Designing a minibinder against a bacterial anti-sigma factor antagonist

The target is a bacterial anti-sigma factor antagonist, with the sequence: MNLTTEQHEDVAVVRVHEARMVYPILSDFATIVTGLVQQGQRKVLIDLTPVTYLDSATIGCLMDLYRQISGAGGEVKLSGVQKRVETMLTMTGTQNFIEVHPDADSALASFGA

The starting binder is: SDEDEDAFFAFYKKAVRAFFDFLDAGASEDALRRLRRKLREARPPNIEVFLFYEDDGVYLQVRLRRR

Predicted complex (target, then binder):
């Protein structure tokens, strides 16, 4: 999976550079997000700007991250969510747990306000 | 409790997977009946699960009742 990680102040930013986030390629993503939790990160942004589709395994990974970070008093947010991905998140109720933003700047401004 | 939260997230992931299987089966009436049955049989006690029919399709909602 093509992804990059970076730090913006106290927010860990993961940028996904794939059109489709699906089970066969999720191992790198799962490894990175597990590492963020182990590092003690409390503010995590997942940027999905190029992503046009995600599957149930991806939602599972996002919810695992959400549970671990929110259980430690932190926050997980998504940015760059395209219409089809937004629909998939709302059809499963995932937006009730993970805040969704139109772009990374909006999401970054919302942390720790 | 932690046990309720463990049950919630485990069921949520199962429910979402079953929901995607329903969509992959073409969201047919037969697939919807199978989804309803699977969710009913797998649902833990303090967890509510709902399937809503909206203009653009069926929506899944899972809630932890006690919290």
């Amino acid at each position: 999976m093509n992804l990059t990680t970076e730090q913006h102040e106290d927010v860990a930013v993961v940028r996904v550079h794939e059109a489709r986030m699906v089970y066969p390629i999720l191992s790198d993503f799962a490894t990175i997000v597990t590492g963020l939790v182990q590092q003690g990160q409390r503010k995590v942004l997942i940027d999905l700007t190029p992503v046009t589709y995600l599957d149930s395994a991806t939602i599972g990974c996002l919810m695992d991250l959400y549970r671990q970070i929110s259980g430690a008093g932190g926050e997980v947010k998504l940015s760059g969510v395209q219409k089809r991905v937004e629909t998939m998140l709302t059809m499963t109720g995932t937006q009730n747990f993970i805040e969704v933003h139109p772009d990374a700047d909006s999401a970054l401004a919302s942390f720790g306000a | 409790s932690d046990e309720d939260e463990d049950a919630f997230f485990a069921f949520y992931k199962k429910a979402v997977r079953a929901f995607f299987d329903f969509l992959d089966a073409g969201a047919s009436e037969d697939a919807l009946r199978r989804l309803r049955r699977k969710l009913r049989e797998a649902r833990p006690p303090n967890i509510e699960v709902f399937l809503f029919y909206e203009d653009d399709g069926v929506y899944l909602q899972v809630r932890l009742r006690r919290r």

Every structure and binding outcome here is a computed prediction, with no measurement behind it.

Trial 1 makes Asp2Pro/Lys13Glu in the starting binder, our first template (the best design so far). On the binder's first helix, Asp2 grazes target Arg67, while Lys13 lies against target Gly60 and forms a salt bridge with Asp64. The variant ranks lower. Pro2 has no lasting contact and Glu13 keeps only Gly60, so trading an attractive charge for a repulsive one beside Asp64 is a likely cause.

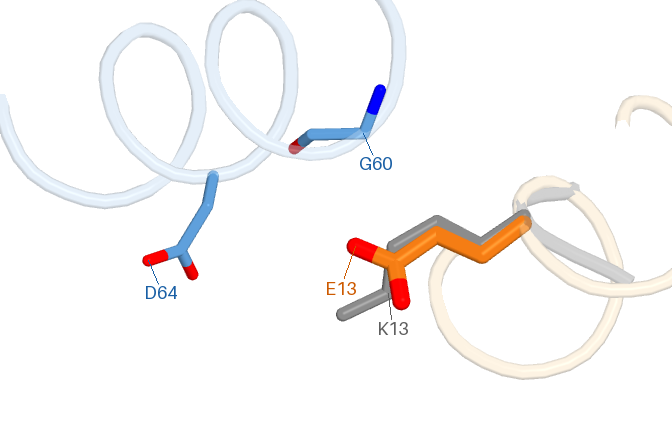
Lys13Glu near target Gly60 and Asp64, with the old side chain gray, the new one orange and target residues blue. Dashes in these pictures mark polar contacts in a single prediction; a bond that most other predictions lack is treated as absent in the text.

Trial 2 is Tyr12Phe/Tyr59His. The binder's helical Tyr12 touches target Met63 and hydrogen bonds to Thr92 and Thr94; Tyr59, on its second strand, rests on target Thr90 and Met91. Predicted affinity is higher, and this becomes the template. Phe12 gives up the hydrogen bonds but sits against Met63 and Phe97, while His59 keeps the tyrosine's partners. A purely nonpolar ring may suit that greasy patch better, though either substitution could be responsible.

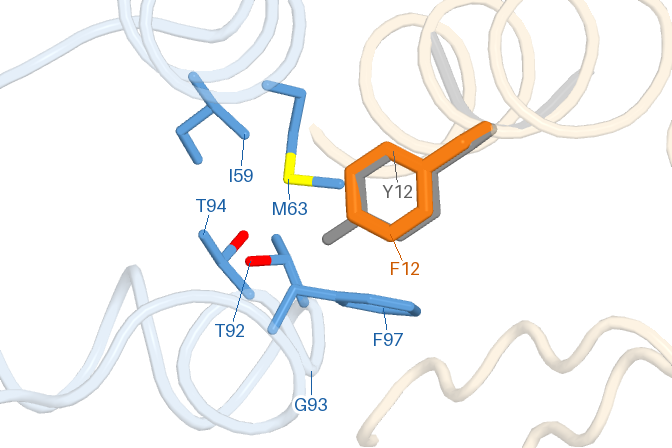
Tyr12Phe among target Met63, Thr92, Thr94 and Phe97.

In trial 3, Phe12Val/Phe20Arg replaces the ring touching target Met63 and Phe97, and another on the same helix that meets target Asp55, Ser56, Ile59 and Met88. By the model, this design is far less likely to bind. It cannot be placed reliably on the target, plausibly because valine leaves a gap and arginine brings charge to a largely nonpolar site.

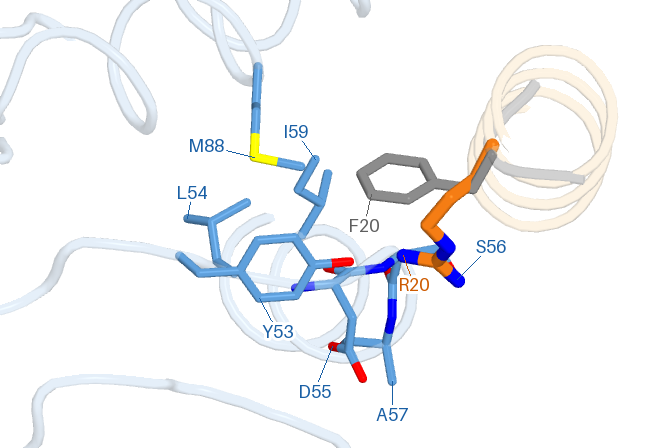
Phe20Arg laid onto the template's pose, near target Asp55, Ser56, Ile59 and Met88.

Trial 4, Phe19Pro/Phe20Glu, pairs a change at position 20 with one at neighboring Phe19, which covers target Met91 and Thr92. It ranks far lower, and no dependable complex emerges. Proline tends to break helices and glutamate is costly to bury, so either could be at fault.

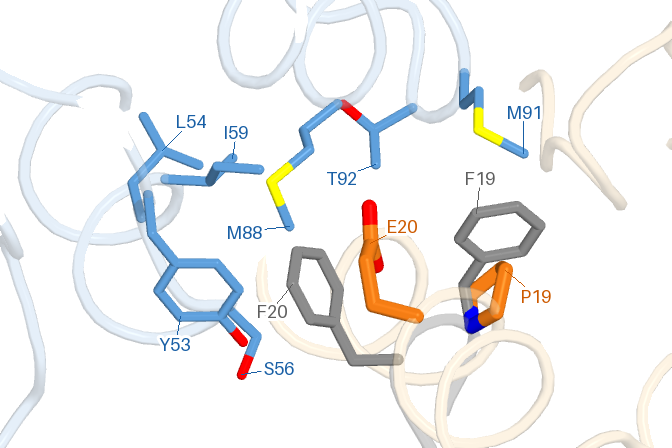
Phe19Pro/Phe20Glu laid onto the template's pose, near target Ser56, Ile59, Met88, Met91 and Thr92.

Trial 5 combines Phe20Arg/His59Met, altering the ring beside target Ile59 and Met88 and the strand residue on target Thr90 and Met91. Predicted affinity is much lower, and the binder's placement is again uncertain. Suspicion falls on the loss of Phe20, common to all the designs that have behaved this way.

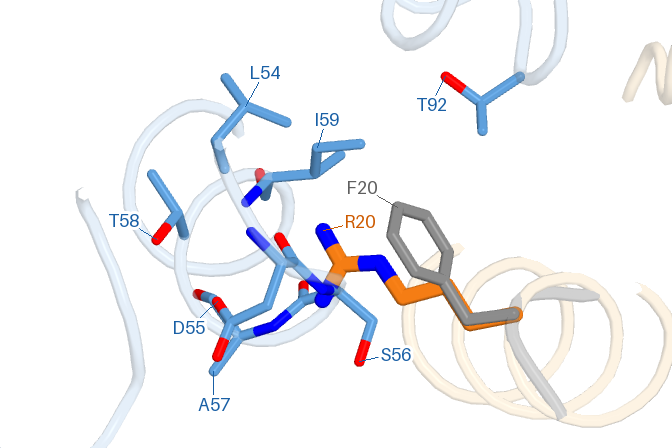
Phe20Arg overlaid on the template's pose, beside target Leu54, Asp55, Ser56 and Ile59.

Trial 6 is Phe12Leu/Gln61Ser. The binder's Phe12 contacts target Met63 and Phe97, and Gln61, on the second strand, just brushes target Asn96. The result ranks far below the template. Leu12 and Ser61 keep the same partners, so the contacts do not explain the drop. With the valine result, it hints that position 12 needs the breadth of an aromatic ring.

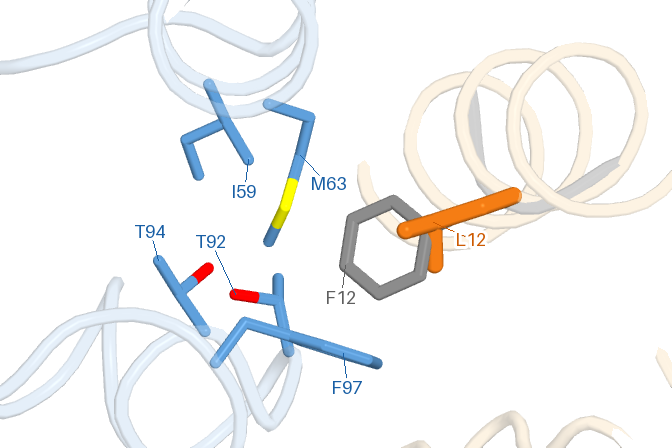
Phe12Leu beside target Met63 and Phe97.

Trial 7 makes Gly57Leu/Gln61Arg on the second strand, where Gly57 has no regular target partner and Gln61 only skims target Asn96. This variant is more likely to bind, by the model, and takes over as the template. Leu57 meets target Met91, while Arg61 hydrogen bonds to the backbone of Thr90 and Met91 and lies against Gly93. The binder's Phe20 also picks up target Leu54. Added nonpolar contact and a long hydrogen bond donor could both help, and their shares cannot be separated.

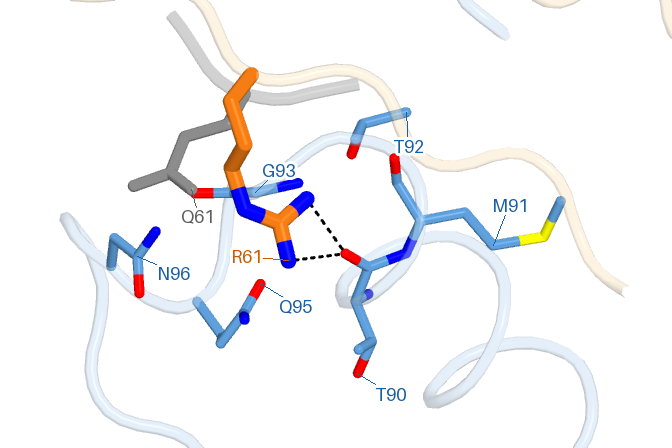
Gln61Arg near target Thr90, Met91, Gly93 and Asn96.

Trial 8 tries Phe19Leu/Asp56Gly. The binder's Phe19 rests on target Met91 and Thr92, while its loop residue Asp56 makes no lasting contact. The ranking is about the same, and the template stays. Leu19 retains Met91, which the binder's Leu23 now touches too. This may offset the loss of Arg61's bond to Met91 and of Lys13's packing against target Asp64.

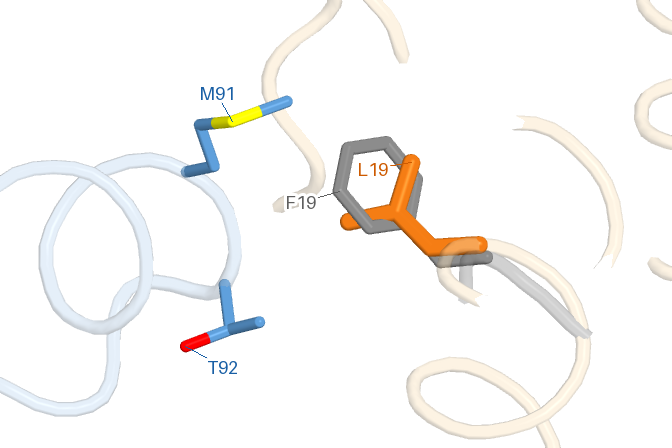
Phe19Leu beside target Met91 and Thr92.

In trial 9, Lys13Ser/Phe19Asn changes the salt bridge partner of target Asp64 and the ring over target Met91 and Thr92. Predicted affinity falls a long way. Ser13 loses hold of the target, Asn19 hardly reaches it, and the binder's Leu57 and Arg61 both lose their links to Met91. Since leucine was tolerated at 19, that position probably needs nonpolar bulk, though the missing salt bridge may also count.

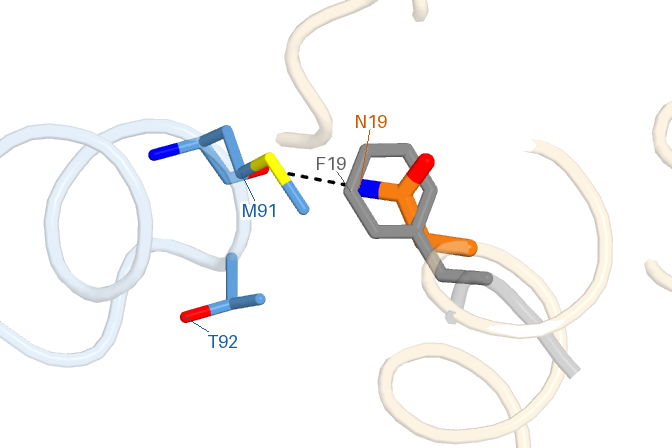
Phe19Asn beside target Met91 and Thr92.

Trial 10, Asn46Ser/Tyr53Arg, alters a binder loop and the first strand, at residues that do not engage the target. The model finds binding about as likely as before. The new residues also stay clear of the interface, which probably explains the indifference, although the binder's His59 slips off target Thr90.

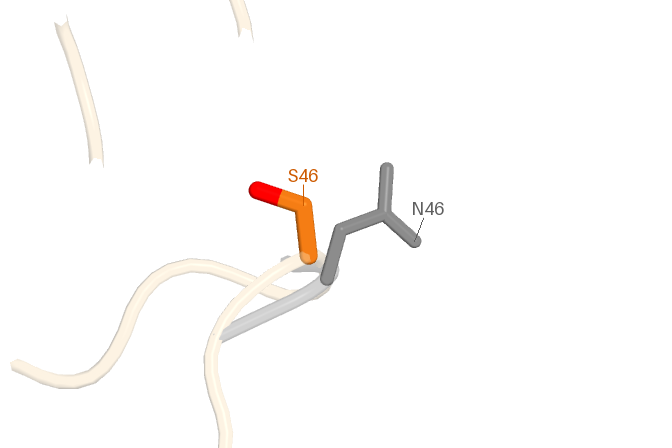
Asn46Ser, with no target residue near enough to draw.

Trial 11 is Val16Ile/Leu57Asp. The binder's helical Val16 nestles among target Ser56, Ile59 and Thr92, and Leu57 leans on target Met91. It ranks lower. Both new residues keep those neighbors, while the binder's Phe12 gains target Phe97 and Phe20 loses Leu54. Aspartate is probably a poor match for methionine, or isoleucine may crowd a snug site.

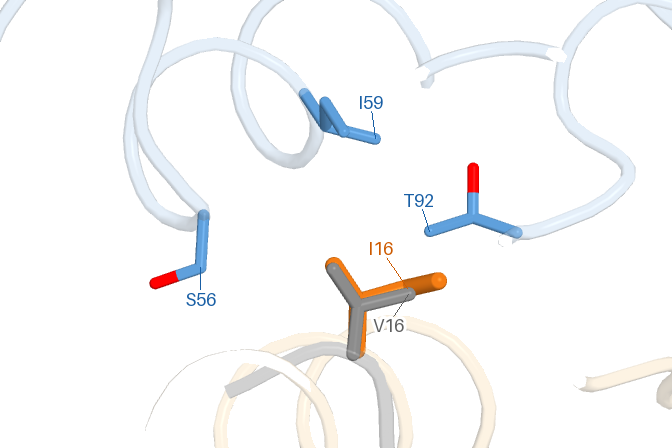
Val16Ile among target Ser56, Ile59 and Thr92.

Trial 12 makes Phe20Leu/Val58Arg. The binder's Phe20 spans target Leu54, Asp55, Ser56, Ile59 and Met88, whereas Val58, on the second strand, only grazes Met91. Binding is much less likely, by the model. Leu20 reaches just Ser56 and Thr92, Arg58 remains marginal, and the binder's His59 leaves Thr90 and Met91. Leucine seems too small to fill the ring's place, though arginine may also disturb the strand.

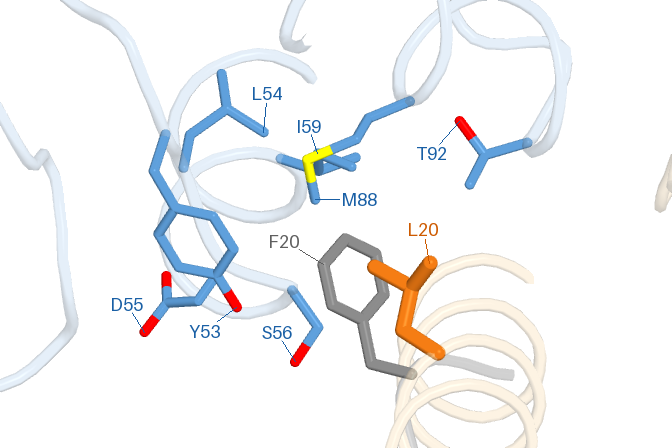
Phe20Leu near target Leu54, Ser56, Ile59, Met88 and Thr92.

Trial 13, Asp6Gln/Arg17His, changes the helix where Asp6 forms a salt bridge with target Arg67 and Arg17 brushes target Ser56. Predicted affinity is essentially unchanged. Gln6 makes only glancing contact with Arg67, and His17 hydrogen bonds to Ser56. Either the loss and gain cancel, or neither matters much.

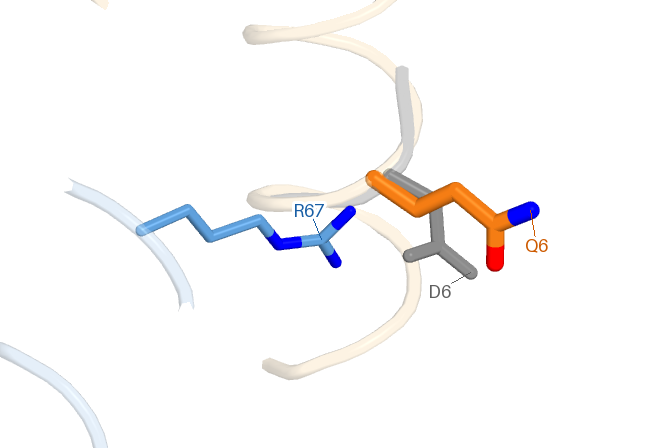
Asp6Gln beside target Arg67.

Trial 14 brings together Phe19Leu/Asn46Ser, at the ring on target Met91 and Thr92 and a loop residue away from the interface. It ranks level with the template. Leu19 holds both partners this time, and the shifts at binder Leu23, Lys13 and Arg61 repeat those of trial 8. Position 19 appears to need a hydrophobic side chain, but not necessarily an aromatic one.

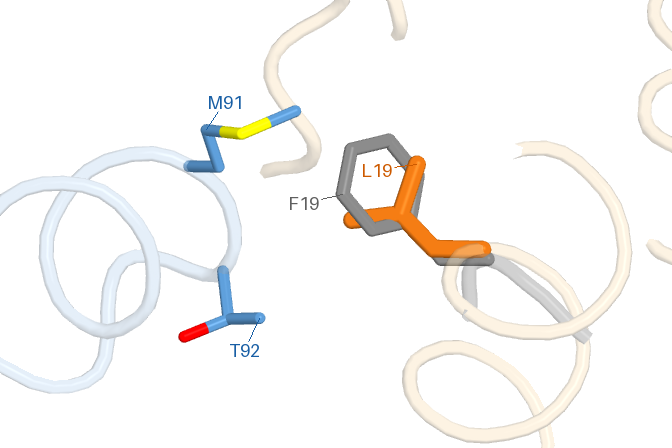
Phe19Leu next to target Met91 and Thr92.

Trial 15 is Glu5Ser/Asp6Ile, near the start of the helix, where Glu5 skims target Arg67 and Asp6 pairs with its charge. The ranking hardly moves. Ser5 still skims Arg67, and Ile6 has no stable contact. With no new bond to compensate, this salt bridge looks dispensable, perhaps because water competes for charges at an interface's edge.

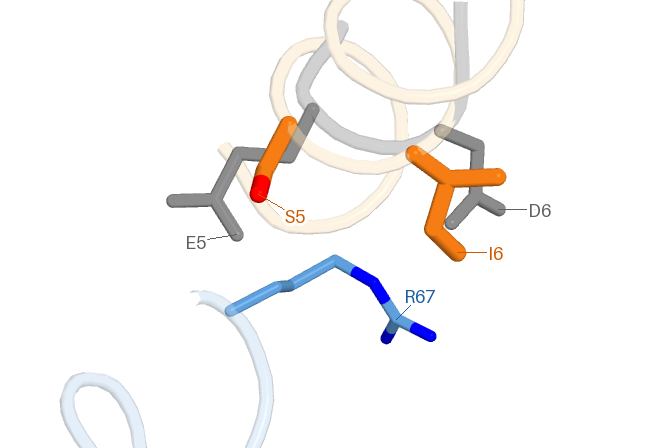
Glu5Ser/Asp6Ile near target Arg67.

Trial 16 puts Leu60Trp/Val62Gln into the second strand. The binder's Leu60 shares a backbone hydrogen bond with target Met91, while Val62 has no regular target contact. Predicted affinity is far lower. The binder shifts position, neither new residue engages the target, and His59 loses target Thr90 and Met91. A backbone bond needs no particular side chain, so the bulky tryptophan or polar glutamine probably upsets the packing that holds the strand in place.

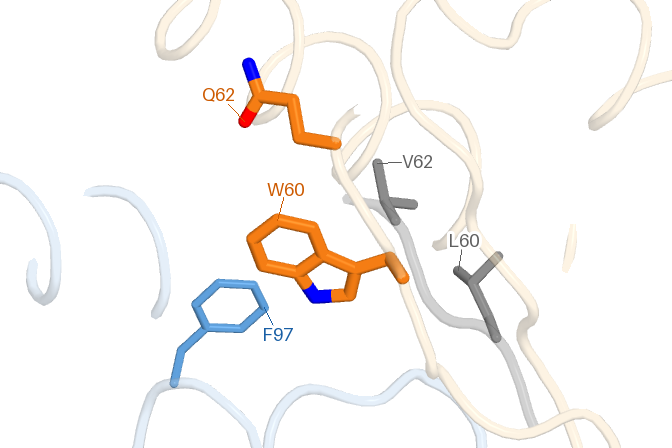
Leu60Trp/Val62Gln near target Phe97, with the old binder laid onto the new pose.

Trial 17, Glu5Gln/Phe20His, changes a residue at the fringe of target Arg67 and the ring reaching from target Leu54 to Met88. The design ranks far lower. Gln5 behaves like the glutamate, but His20 keeps only Asp55, Ser56 and Met88, losing Leu54 and Ile59. The binder's His59 also loses Thr90, and Arg61 its bond to Met91. Since position 5 tolerated serine, the smaller, more polar ring is the likely cause.

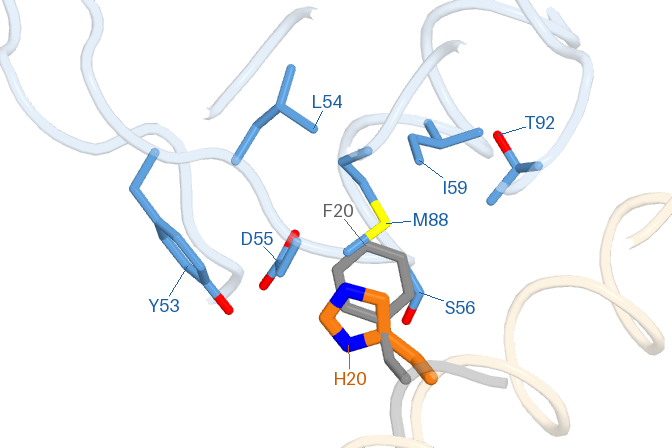
Phe20His near target Leu54, Asp55, Ser56, Ile59 and Met88.

Trial 18 is Lys13His/Arg17Ser. The binder's Lys13 touches target Gly60 and pairs with Asp64, and Arg17 lightly meets target Ser56. By the model, the likelihood of binding is much the same. His13 stays on Gly60 and hydrogen bonds to Asp64, Ser17 remains peripheral, and the binder's Phe20 loses Leu54. A hydrogen bond can apparently stand in for this salt bridge.

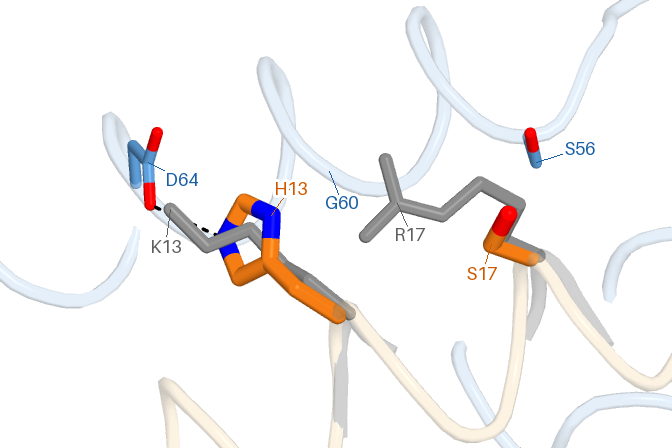
Lys13His/Arg17Ser near target Ser56, Gly60 and Asp64.

Trial 19 makes Ala18Leu/His59Lys, at a helix residue without target contact and the strand residue on target Thr90 and Met91. Predicted affinity holds steady. Leu18 stays out of the interface, Lys59 keeps only Met91, and the binder's Leu23 gains Met91. Lysine's long hydrocarbon stem may supply enough of the ring's contact.

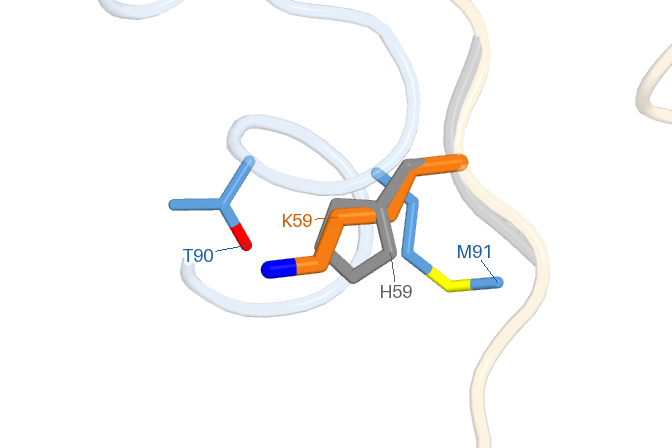
His59Lys beside target Thr90 and Met91.

The best design overall comes from trial 7. It carries Tyr12Phe/Gly57Leu/Tyr59His/Gln61Arg and ranks far above the starting binder, with a confidently predicted interface: SDEDEDAFFAFFKKAVRAFFDFLDAGASEDALRRLRRKLREARPPNIEVFLFYEDDLVHLRVRLRRR

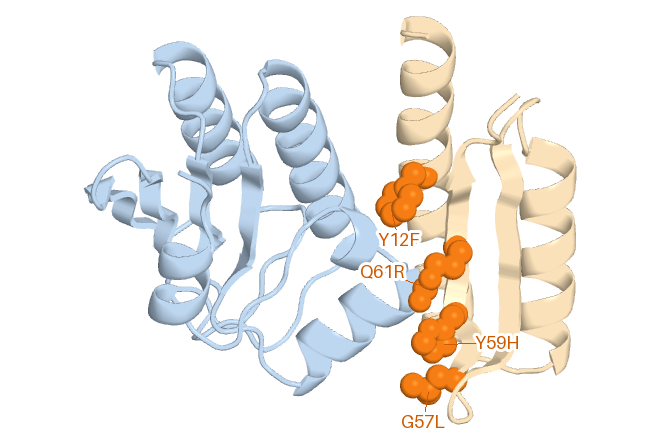
The final complex, with the target pale blue, the binder pale orange and side chains that differ from the start as orange spheres.

For this target, the predictions favor a hydrophobic helix face with a strand alongside it. Because substitutions came in pairs, each position's preference is an inference. The clearest is for phenylalanine at binder position 20, against target Leu54, Ile59 and Met88: every variant with a charged, polar or smaller residue there ranks far lower. Phenylalanine is also favored at 12, by target Met63, and valine at 16, while 19 takes phenylalanine or leucine over target Met91. Binder Phe8 and Phe9, never varied, extend this face to target Phe97, Met63 and Tyr66. Position 13 suits a side chain that can bond to target Asp64, such as lysine or histidine, whereas 5, 6 and 17 are forgiving.

On the strand, the predictions favor surrounding target Met91 with leucine at 57, histidine or lysine at 59, the backbone hydrogen bond from Leu60, and arginine at 61 reaching the target's backbone. They argue against shrinking the rings at 12 and 20, putting acids at 13 or 57, placing proline or a small polar residue at 19, and disturbing Leu60 and Val62 with bulky or polar replacements.